Side-chain replacements in a minibinder against the glycerol uptake operon antiterminator regulatory protein

The target was the glycerol uptake operon antiterminator regulatory protein from Bacilli.

Target sequence: MYKIFQDRLADKQLVAAIKEPKAIEAALKYKDNISAVILMMGDILNIKHYVQLFHDAGLPVILHVEKIGGLQLDQYGIDFVSKVVKPFAIVTTKANVIKRAKQQKIFVIQRIFLIDTEVYYQLEQSIHHTAADMIEIMPCRAPDFIHKLIQVTDKPIITGGLLDKIEYAEAALAHGANAVTTSNVKLWRKPINKR

Starting binder sequence: GSVRERARIALNELFVYVFEEYDDELQPALILLYELKQNGGRADPEHIERIRREAEEHGDERAERMMEELVALLEEYAAEQ

Folding the sequences together gives this model.
């Protein structure tokens, strides 16, 4: 699955955030524009089936583990994700979840709210100590911070949130983001241009 | 810390909480909080009132308390200027 994700990410600059089941059909319809999906809904009873649905369609699944109903993020919850759900990757804001997931050899994306310069300096100091494989920067409004960050890490960067104008996505890609995350189906209908 | 630093932290905490709890449901409020951040914590009364109204409409007592704390810190910071 990692090679499929790498190949798709090299060609497609969009990650679809799935916040409700009715968006699943749209993501499958527009899969040729989409590198991966982030599942931000579901529960322990149904999340395995959603992951399998997308994987069968050739779309890598990133599971936002903090958004799954009934899923605790302790050792047992992470074992369930690793051994039963089997997503391509997880995304989380929590350092302890990153550590537990990496112990199970899960590909991990760390979500970071890069809202001011002080947070940026803290991230710059800590980026080499995180076990995360990729970084997701929120909101998609900080292209200059992304540009600075790619100078100090080889970890791939995706970004999303507050994406109410396409120009924010274009600026982020131009400043070094590998992809943009959005739940807006209208943006799934066409490739996003790099500037 | 300073009043400015405490306001910065309070604003960041409120933004993260609302983003992770509500996301698209409160996108207008998140944009206002982000713009307040970019203005160095200086917002006109209309922006503050819009943010308060959004929190009240959702009935989220935690968000309301965080907003009240943030407003108090911003007012204290403005008085120090």
């Amino acid at each position: 699955m990692y090679k499929i994700f790498q190949d798709r990410l090299a060609d497609k600059q969009l990650v679809a955030a799935i916040k409700e089941p009715k968006a699943i059909e749209a993501a499958l319809k527009y899969k040729d524009n989409i590198s991966a999906v982030i599942l931000m809904m579901g529960d322990i009873l149904n999340i395995k089936h959603y992951v399998q649905l997308f994987h069968d369609a050739g779309l890598p699944v990133i599971l936002h583990v903090e958004k799954i109903g009934g899923l605790q993020l302790d050792q047992y919850g992470i074992d369930f994700v690793s051994k039963v759900v089997k997503p391509f990757a997880i995304v989380t804001t929590k350092a302890n979840v990153i550590k537990r997931a990496k112990q199970q050899k899960i590909f991990v994306i760390q979500r970071i709210f890069l809202i001011d310069t002080e947070v940026y300096y803290q991230l710059e100091q800590s980026i080499h100590h995180t076990a995360a494989d990729m970084i997701e920067i929120m909101p998609c409004r900080a292209p200059d911070f992304i540009h600075k960050l790619i100078q100090v890490t080889d970890k791939p960067i995706i970004t999303g949130g507050l994406l109410d104008k396409i120009e924010y996505a274009e600026a982020a890609l131009a400043h070094g983001a590998n992809a943009v995350t959005t739940s807006n189906v209208k943006l799934w209908r066409k490739p996003i241009n790099k500037r | 810390g300073s009043v400015r630093e405490r306001a910065r932290i309070a604003l960041n905490e409120l933004f993260v909480y609302v983003f992770e709890e509500y996301d698209d449901e409160l996108q207008p409020a998140l944009i206002l909080l982000y713009e307040l951040k970019q203005n160095g914590g200086r917002a006109d009364p209309e922006h503050i009132e819009r943010i308060r109204r959004e929190a009240e409409e959702h009935g989220d007592e935690r968000a309301e308390r965080m907003m009240e704390e943030l407003v108090a810190l911003l007012e204290e910071y403005a008085a120090e200027q």

All structures and effects on binding described here were predicted computationally, and none was measured.

The replacement K37A, in the binder's first helix, was predicted to be helpful. Lys37 had formed a salt bridge with target Asp116, whereas alanine only grazed target Ile115. Binder Gln38 gained a hydrogen bond to the Ile115 backbone, suggesting that removing the long side chain let its neighbour settle against the target. This variant became the baseline.

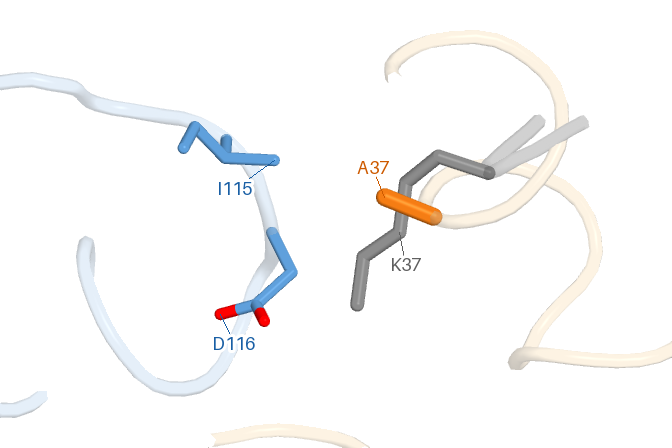
K37A beside target Ile115 and Asp116, with the old side chain in gray, the new one in orange and target residues in blue. Dashes in these pictures mark polar contacts in a single prediction; some don't hold up in repeat predictions, and the text doesn't count them.

A37R had a negative predicted effect. Arginine lay against target Ile115 and hydrogen-bonded to its backbone, but binder Tyr34 lost contact with that residue, as did binder Gln27 with target Leu162. Since lysine and arginine both fared worse than alanine, a long cationic side chain here may disturb nearby packing. Ala37 was kept.

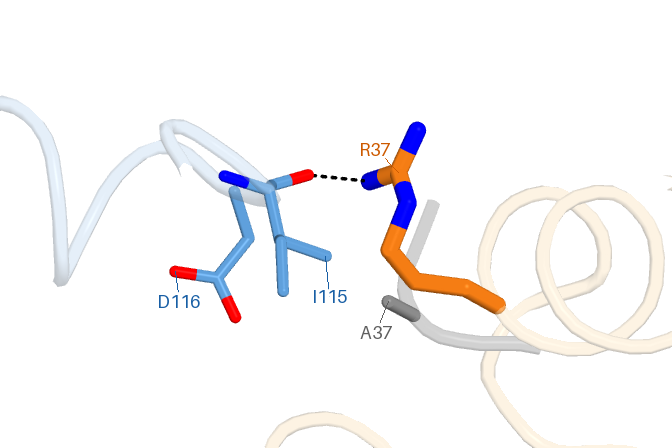
A37R with target Ile115 and Asp116.

F15M was predicted to be very harmful and was dropped. In the first helix, the Phe15 ring rested on a hydrophobic patch formed by target Phe113, Ile115, Pro139 and Leu162, of which methionine reached only Ile115. Binder Phe19 picked up Pro139 and Leu162, while binder Tyr34 lost Ile115. A thin, flexible chain apparently could not substitute for the broad ring.

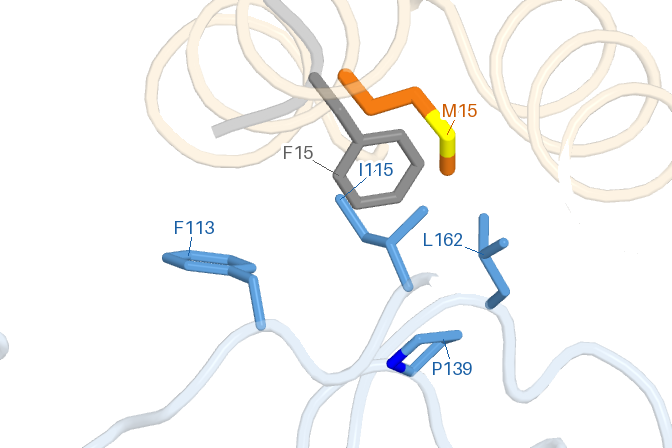
F15M with target Phe113, Ile115, Pro139 and Leu162.

For V16L/Q38V, the predicted effect was strongly negative, and the baseline stood. Leu16 lacked the steady contact that Val16 had made with target Phe113, and Val38 could not supply glutamine's hydrogen bond to the target Ile115 backbone. Binder Phe15, Glu20 and Tyr34 also lost interactions, hinting at a shift of the first helix. Neither replacement could be blamed individually.

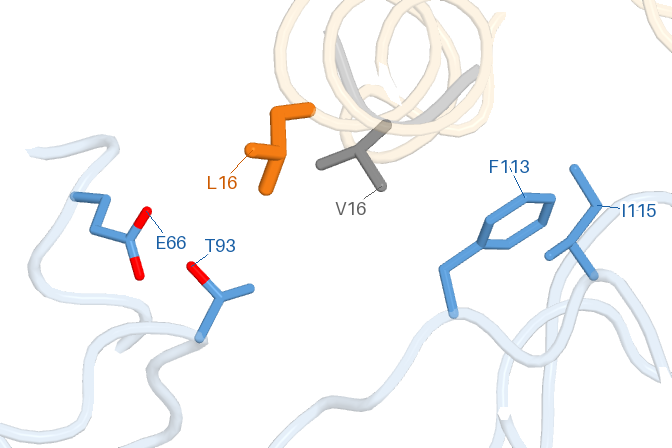
V16L with target Glu66, Thr93, Phe113 and Ile115.

D23E/G41L was predicted to be helpful, and both replacements entered the baseline. Glu23, in the first helix, preserved aspartate's salt bridge with target Lys19, while loop position 41 made no stable target contact before or after. The contacts did not explain the gain or show which replacement supplied it.

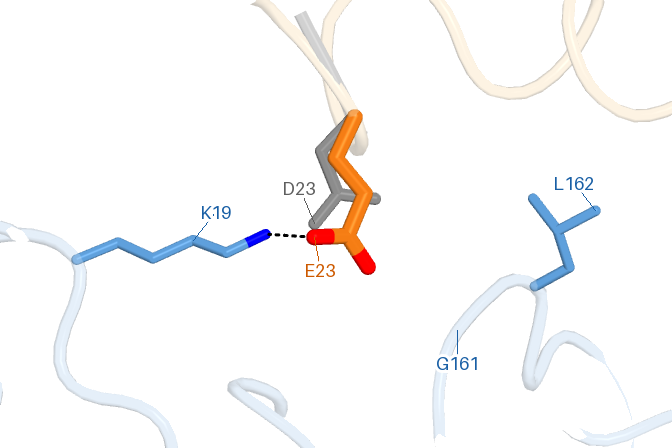
D23E with target Lys19, Gly161 and Leu162.

V16I was predicted to be harmless but offered no advantage, so valine stayed. Isoleucine maintained the contact with target Phe113. Both residues branch at the beta carbon, a shape that may suit this site better than leucine's, although leucine had been tested only alongside another replacement.

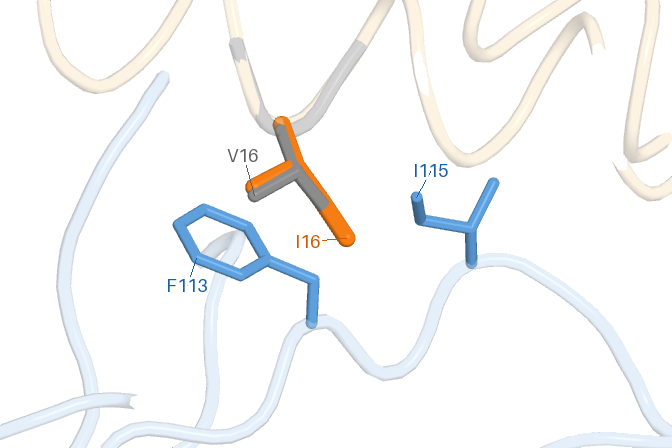
V16I with target Phe113 and Ile115.

The predicted effect of F19D was strongly negative. Phe19, a helical turn from binder Phe15, had covered target Phe113, Met138 and Gly161, whereas aspartate touched only Phe113. Lost packing and the cost of placing a charge against a nonpolar surface probably both contributed. Phenylalanine was retained.

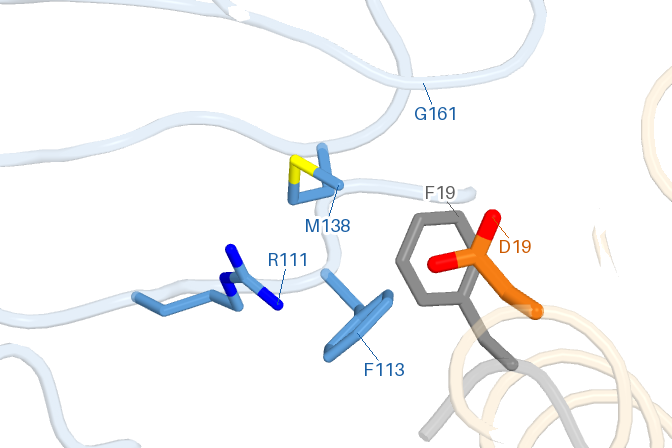
F19D with target Arg111, Phe113, Met138 and Gly161.

Q27M, in the first helix, had a neutral predicted effect and was not adopted. Glutamine and methionine both leaned on target Leu162, so the more hydrophobic side chain seemed to add little.

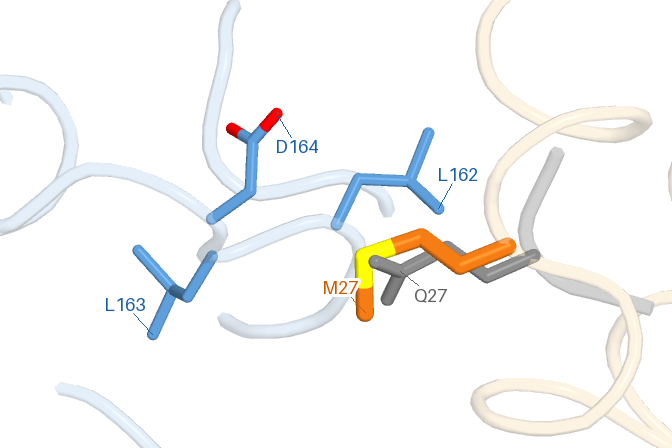
Q27M with target Leu162, Leu163 and Asp164.

L33V was predicted to be harmless, leaving the baseline unchanged. Although position 33 lay in the first helix, neither residue engaged the target consistently, which may explain why a smaller side chain was tolerated.

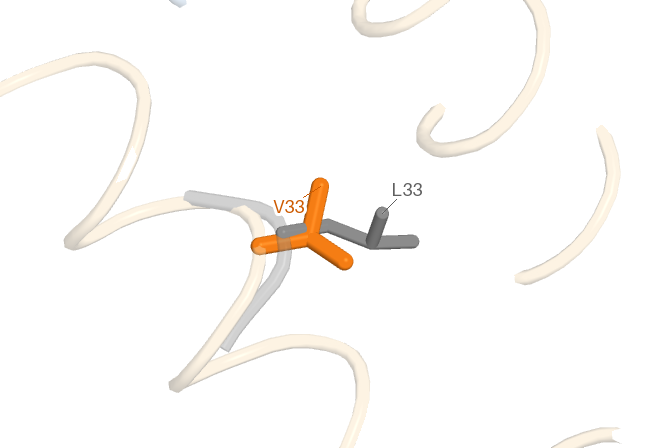
L33V, with no target residue near enough to be drawn.

F19V was predicted to be harmful and was set aside. Valine still met target Phe113 and Met138 but no longer reached Gly161. The penalty was milder than with aspartate, consistent with a site that favors both nonpolar character and the reach of an aromatic ring.

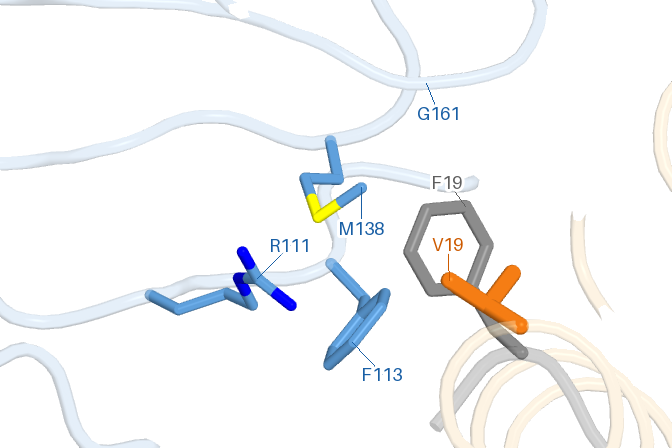
F19V with target Arg111, Phe113, Met138 and Gly161.

The first-helix pair N12A/Y34W was neutral in its predicted effect and was not carried forward. Ala12 gave up asparagine's hydrogen bond to target Asp116 and most of its contact with Ile115. Trp34 kept tyrosine's packing against target Ile115, Pro139 and Arg141, but not its hydrogen bond to the Arg141 backbone. Either these bonds mattered little or the larger ring offset their loss.

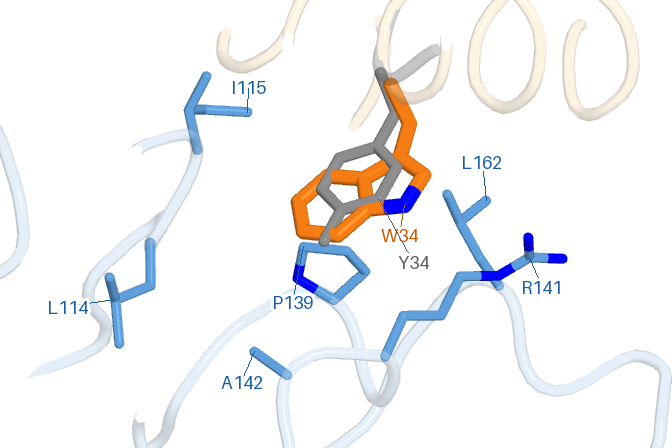
Y34W with target Leu114, Ile115, Pro139, Arg141, Ala142 and Leu162.

R4Q, near the binder's amino terminus, was predicted to be harmless. It removed a salt bridge with target Glu118, a pairing that perhaps contributed little because water competes well for charges at the edge of an interface. The baseline kept Arg4.

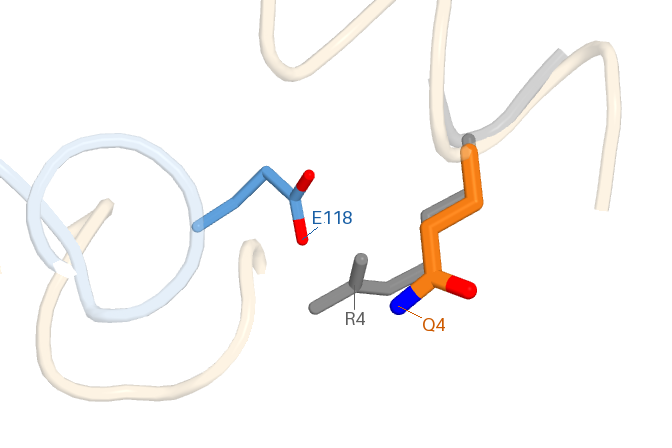
R4Q with target Glu118.

For M67L, the predicted effect was positive, and the variant became the baseline. Position 67 lay in the third helix, where neither residue had a lasting contact with the target. Leucine may have improved the binder's own packing, but the interface contacts offered no explanation.

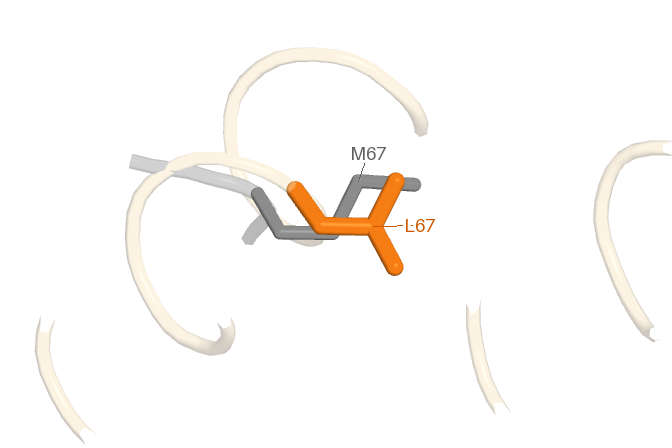
M67L, with no target residue near enough to be drawn.

F19I/E20N was predicted to be very harmful and was discarded. Ile19 held on to target Phe113 but lost Met138 and Gly161. Binder Glu20, despite the nearby like charge of target Glu66, had formed a salt bridge with target Arg111, a hydrogen bond with His64 and a contact with Phe113. Asparagine preserved only a backbone hydrogen bond with target Lys67. Binder Phe15 also parted from Phe113. Polar and nonpolar losses came together, so their shares could not be separated.

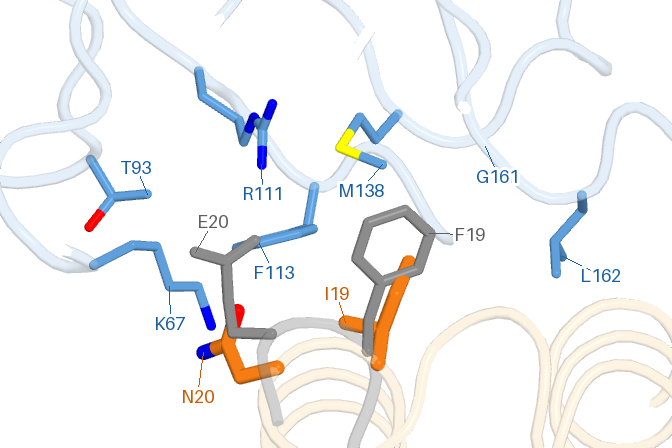
F19I/E20N with target Lys67, Thr93, Arg111, Phe113, Met138, Gly161 and Leu162.

N12H/E23L made no appreciable difference to predicted binding, and the baseline was retained. His12 stayed against target Ile115 and hydrogen-bonded to the target Phe113 backbone in place of Asp116. Leu23 gave up the salt bridge with target Lys19. Meanwhile, binder Asp24 gained a hydrogen bond to target Ser183, and binder Gln27 and Ala37 gained contacts with target Leu162 and Ile115, respectively, possibly balancing the losses.

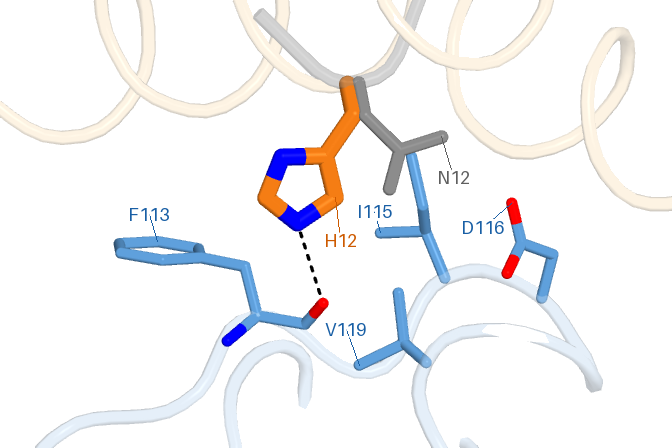
N12H with target Phe113, Ile115, Asp116 and Val119.

R8E/F15A had a strongly negative predicted effect and was rejected. The binder could no longer be placed reliably on the target, so no new contacts could be assigned. Arg8, in the first helix, had lain against target Asp116 and Glu118, forming a salt bridge with the former. Glutamate would plausibly repel both, while Ala15 lacked the ring that had covered the hydrophobic patch. Either replacement might have dominated.

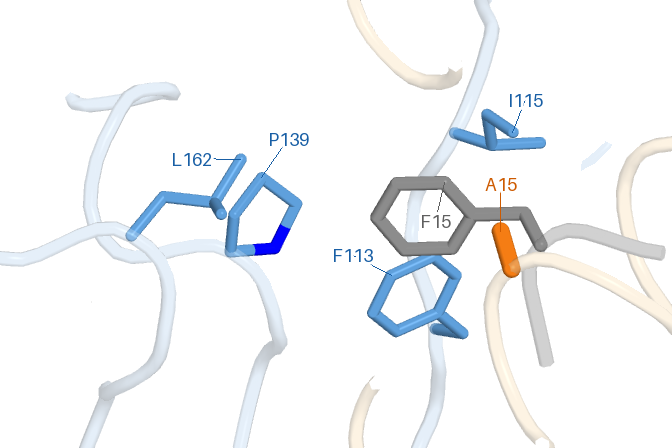
F15A with target Phe113, Ile115, Pro139 and Leu162.

F15M, repeated on the current baseline, was predicted to be harmful and was not kept. Methionine again touched only target Ile115, and binder Tyr34 lost its hydrogen bond to the target Arg141 backbone. New contacts from binder Phe19 to target Pro139 and Leu162, and from binder Asp24 to target Ser183, apparently did not compensate.

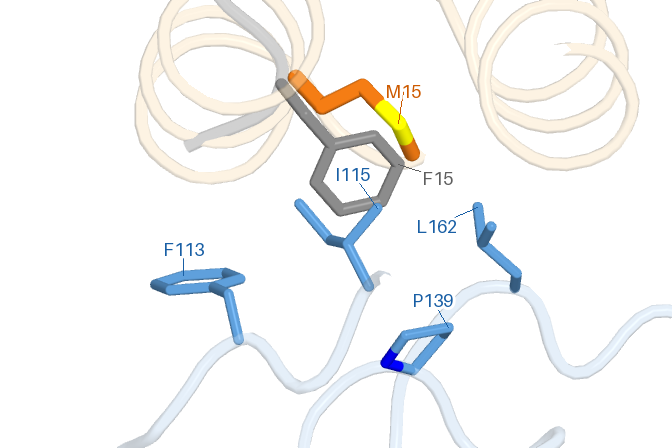
F15M with target Phe113, Ile115, Pro139 and Leu162.

The predicted effect of F15Y was negative, so Phe15 remained. Tyrosine kept target Phe113, Ile115 and Leu162 but lost Pro139, while binder Phe19 and Ala37 gained contacts with Leu162 and Ile115, respectively. The added hydroxyl may have fitted the nonpolar patch poorly and displaced the ring.

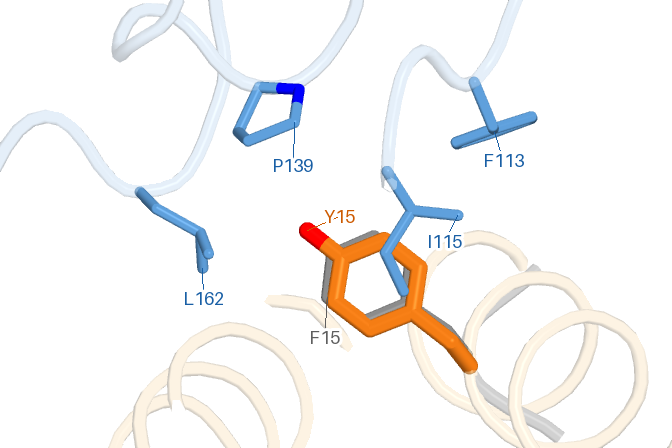
F15Y with target Phe113, Ile115, Pro139 and Leu162.

The best design overall carried D23E/K37A/G41L/M67L. Their combined predicted effect relative to the start was strongly positive, and the interface was modelled with confidence.

Final binder sequence: GSVRERARIALNELFVYVFEEYEDELQPALILLYELAQNGLRADPEHIERIRREAEEHGDERAERMLEELVALLEEYAAEQ

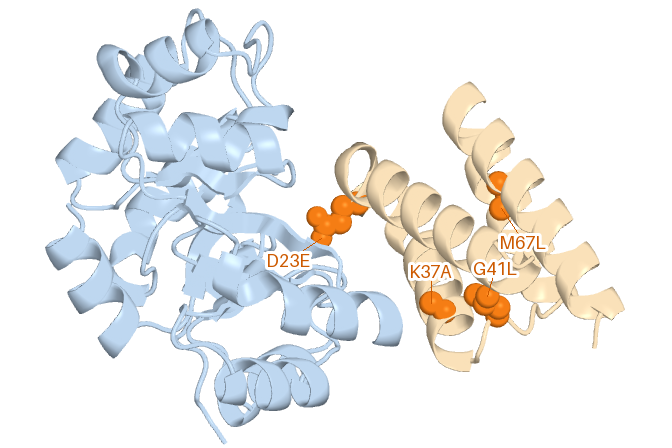
The final complex, with the target in pale blue, the binder in pale orange and side chains that differ from the start as orange spheres.

The predictions favored a binder whose first helix presented phenylalanine at positions 15 and 19 to the target surface formed by Phe113, Ile115, Met138, Pro139, Gly161 and Leu162. Around this core, binder position 16 accepted valine or isoleucine, Leu30 and Ile31 met target Leu162, and an aromatic residue at 34 covered target Ile115, Pro139 and Arg141. The favored polar contacts joined binder Arg8 to target Asp116, binder Glu20 to target Arg111 and His64, and binder Gln38 to the target Ile115 backbone, although none was tested alone. Binder Glu21 paired with target Lys67, and binder Glu23 and Asp24 with target Lys19.

The predictions also favored alanine at binder position 37, leucine at 67, and Glu23 together with Leu41, while tolerating the replacements tried at 4, 12, 27 and 33. They argued against smaller or more polar side chains at 15 and 19, and against long cationic ones at 37, even when these made a salt bridge or hydrogen bond of their own.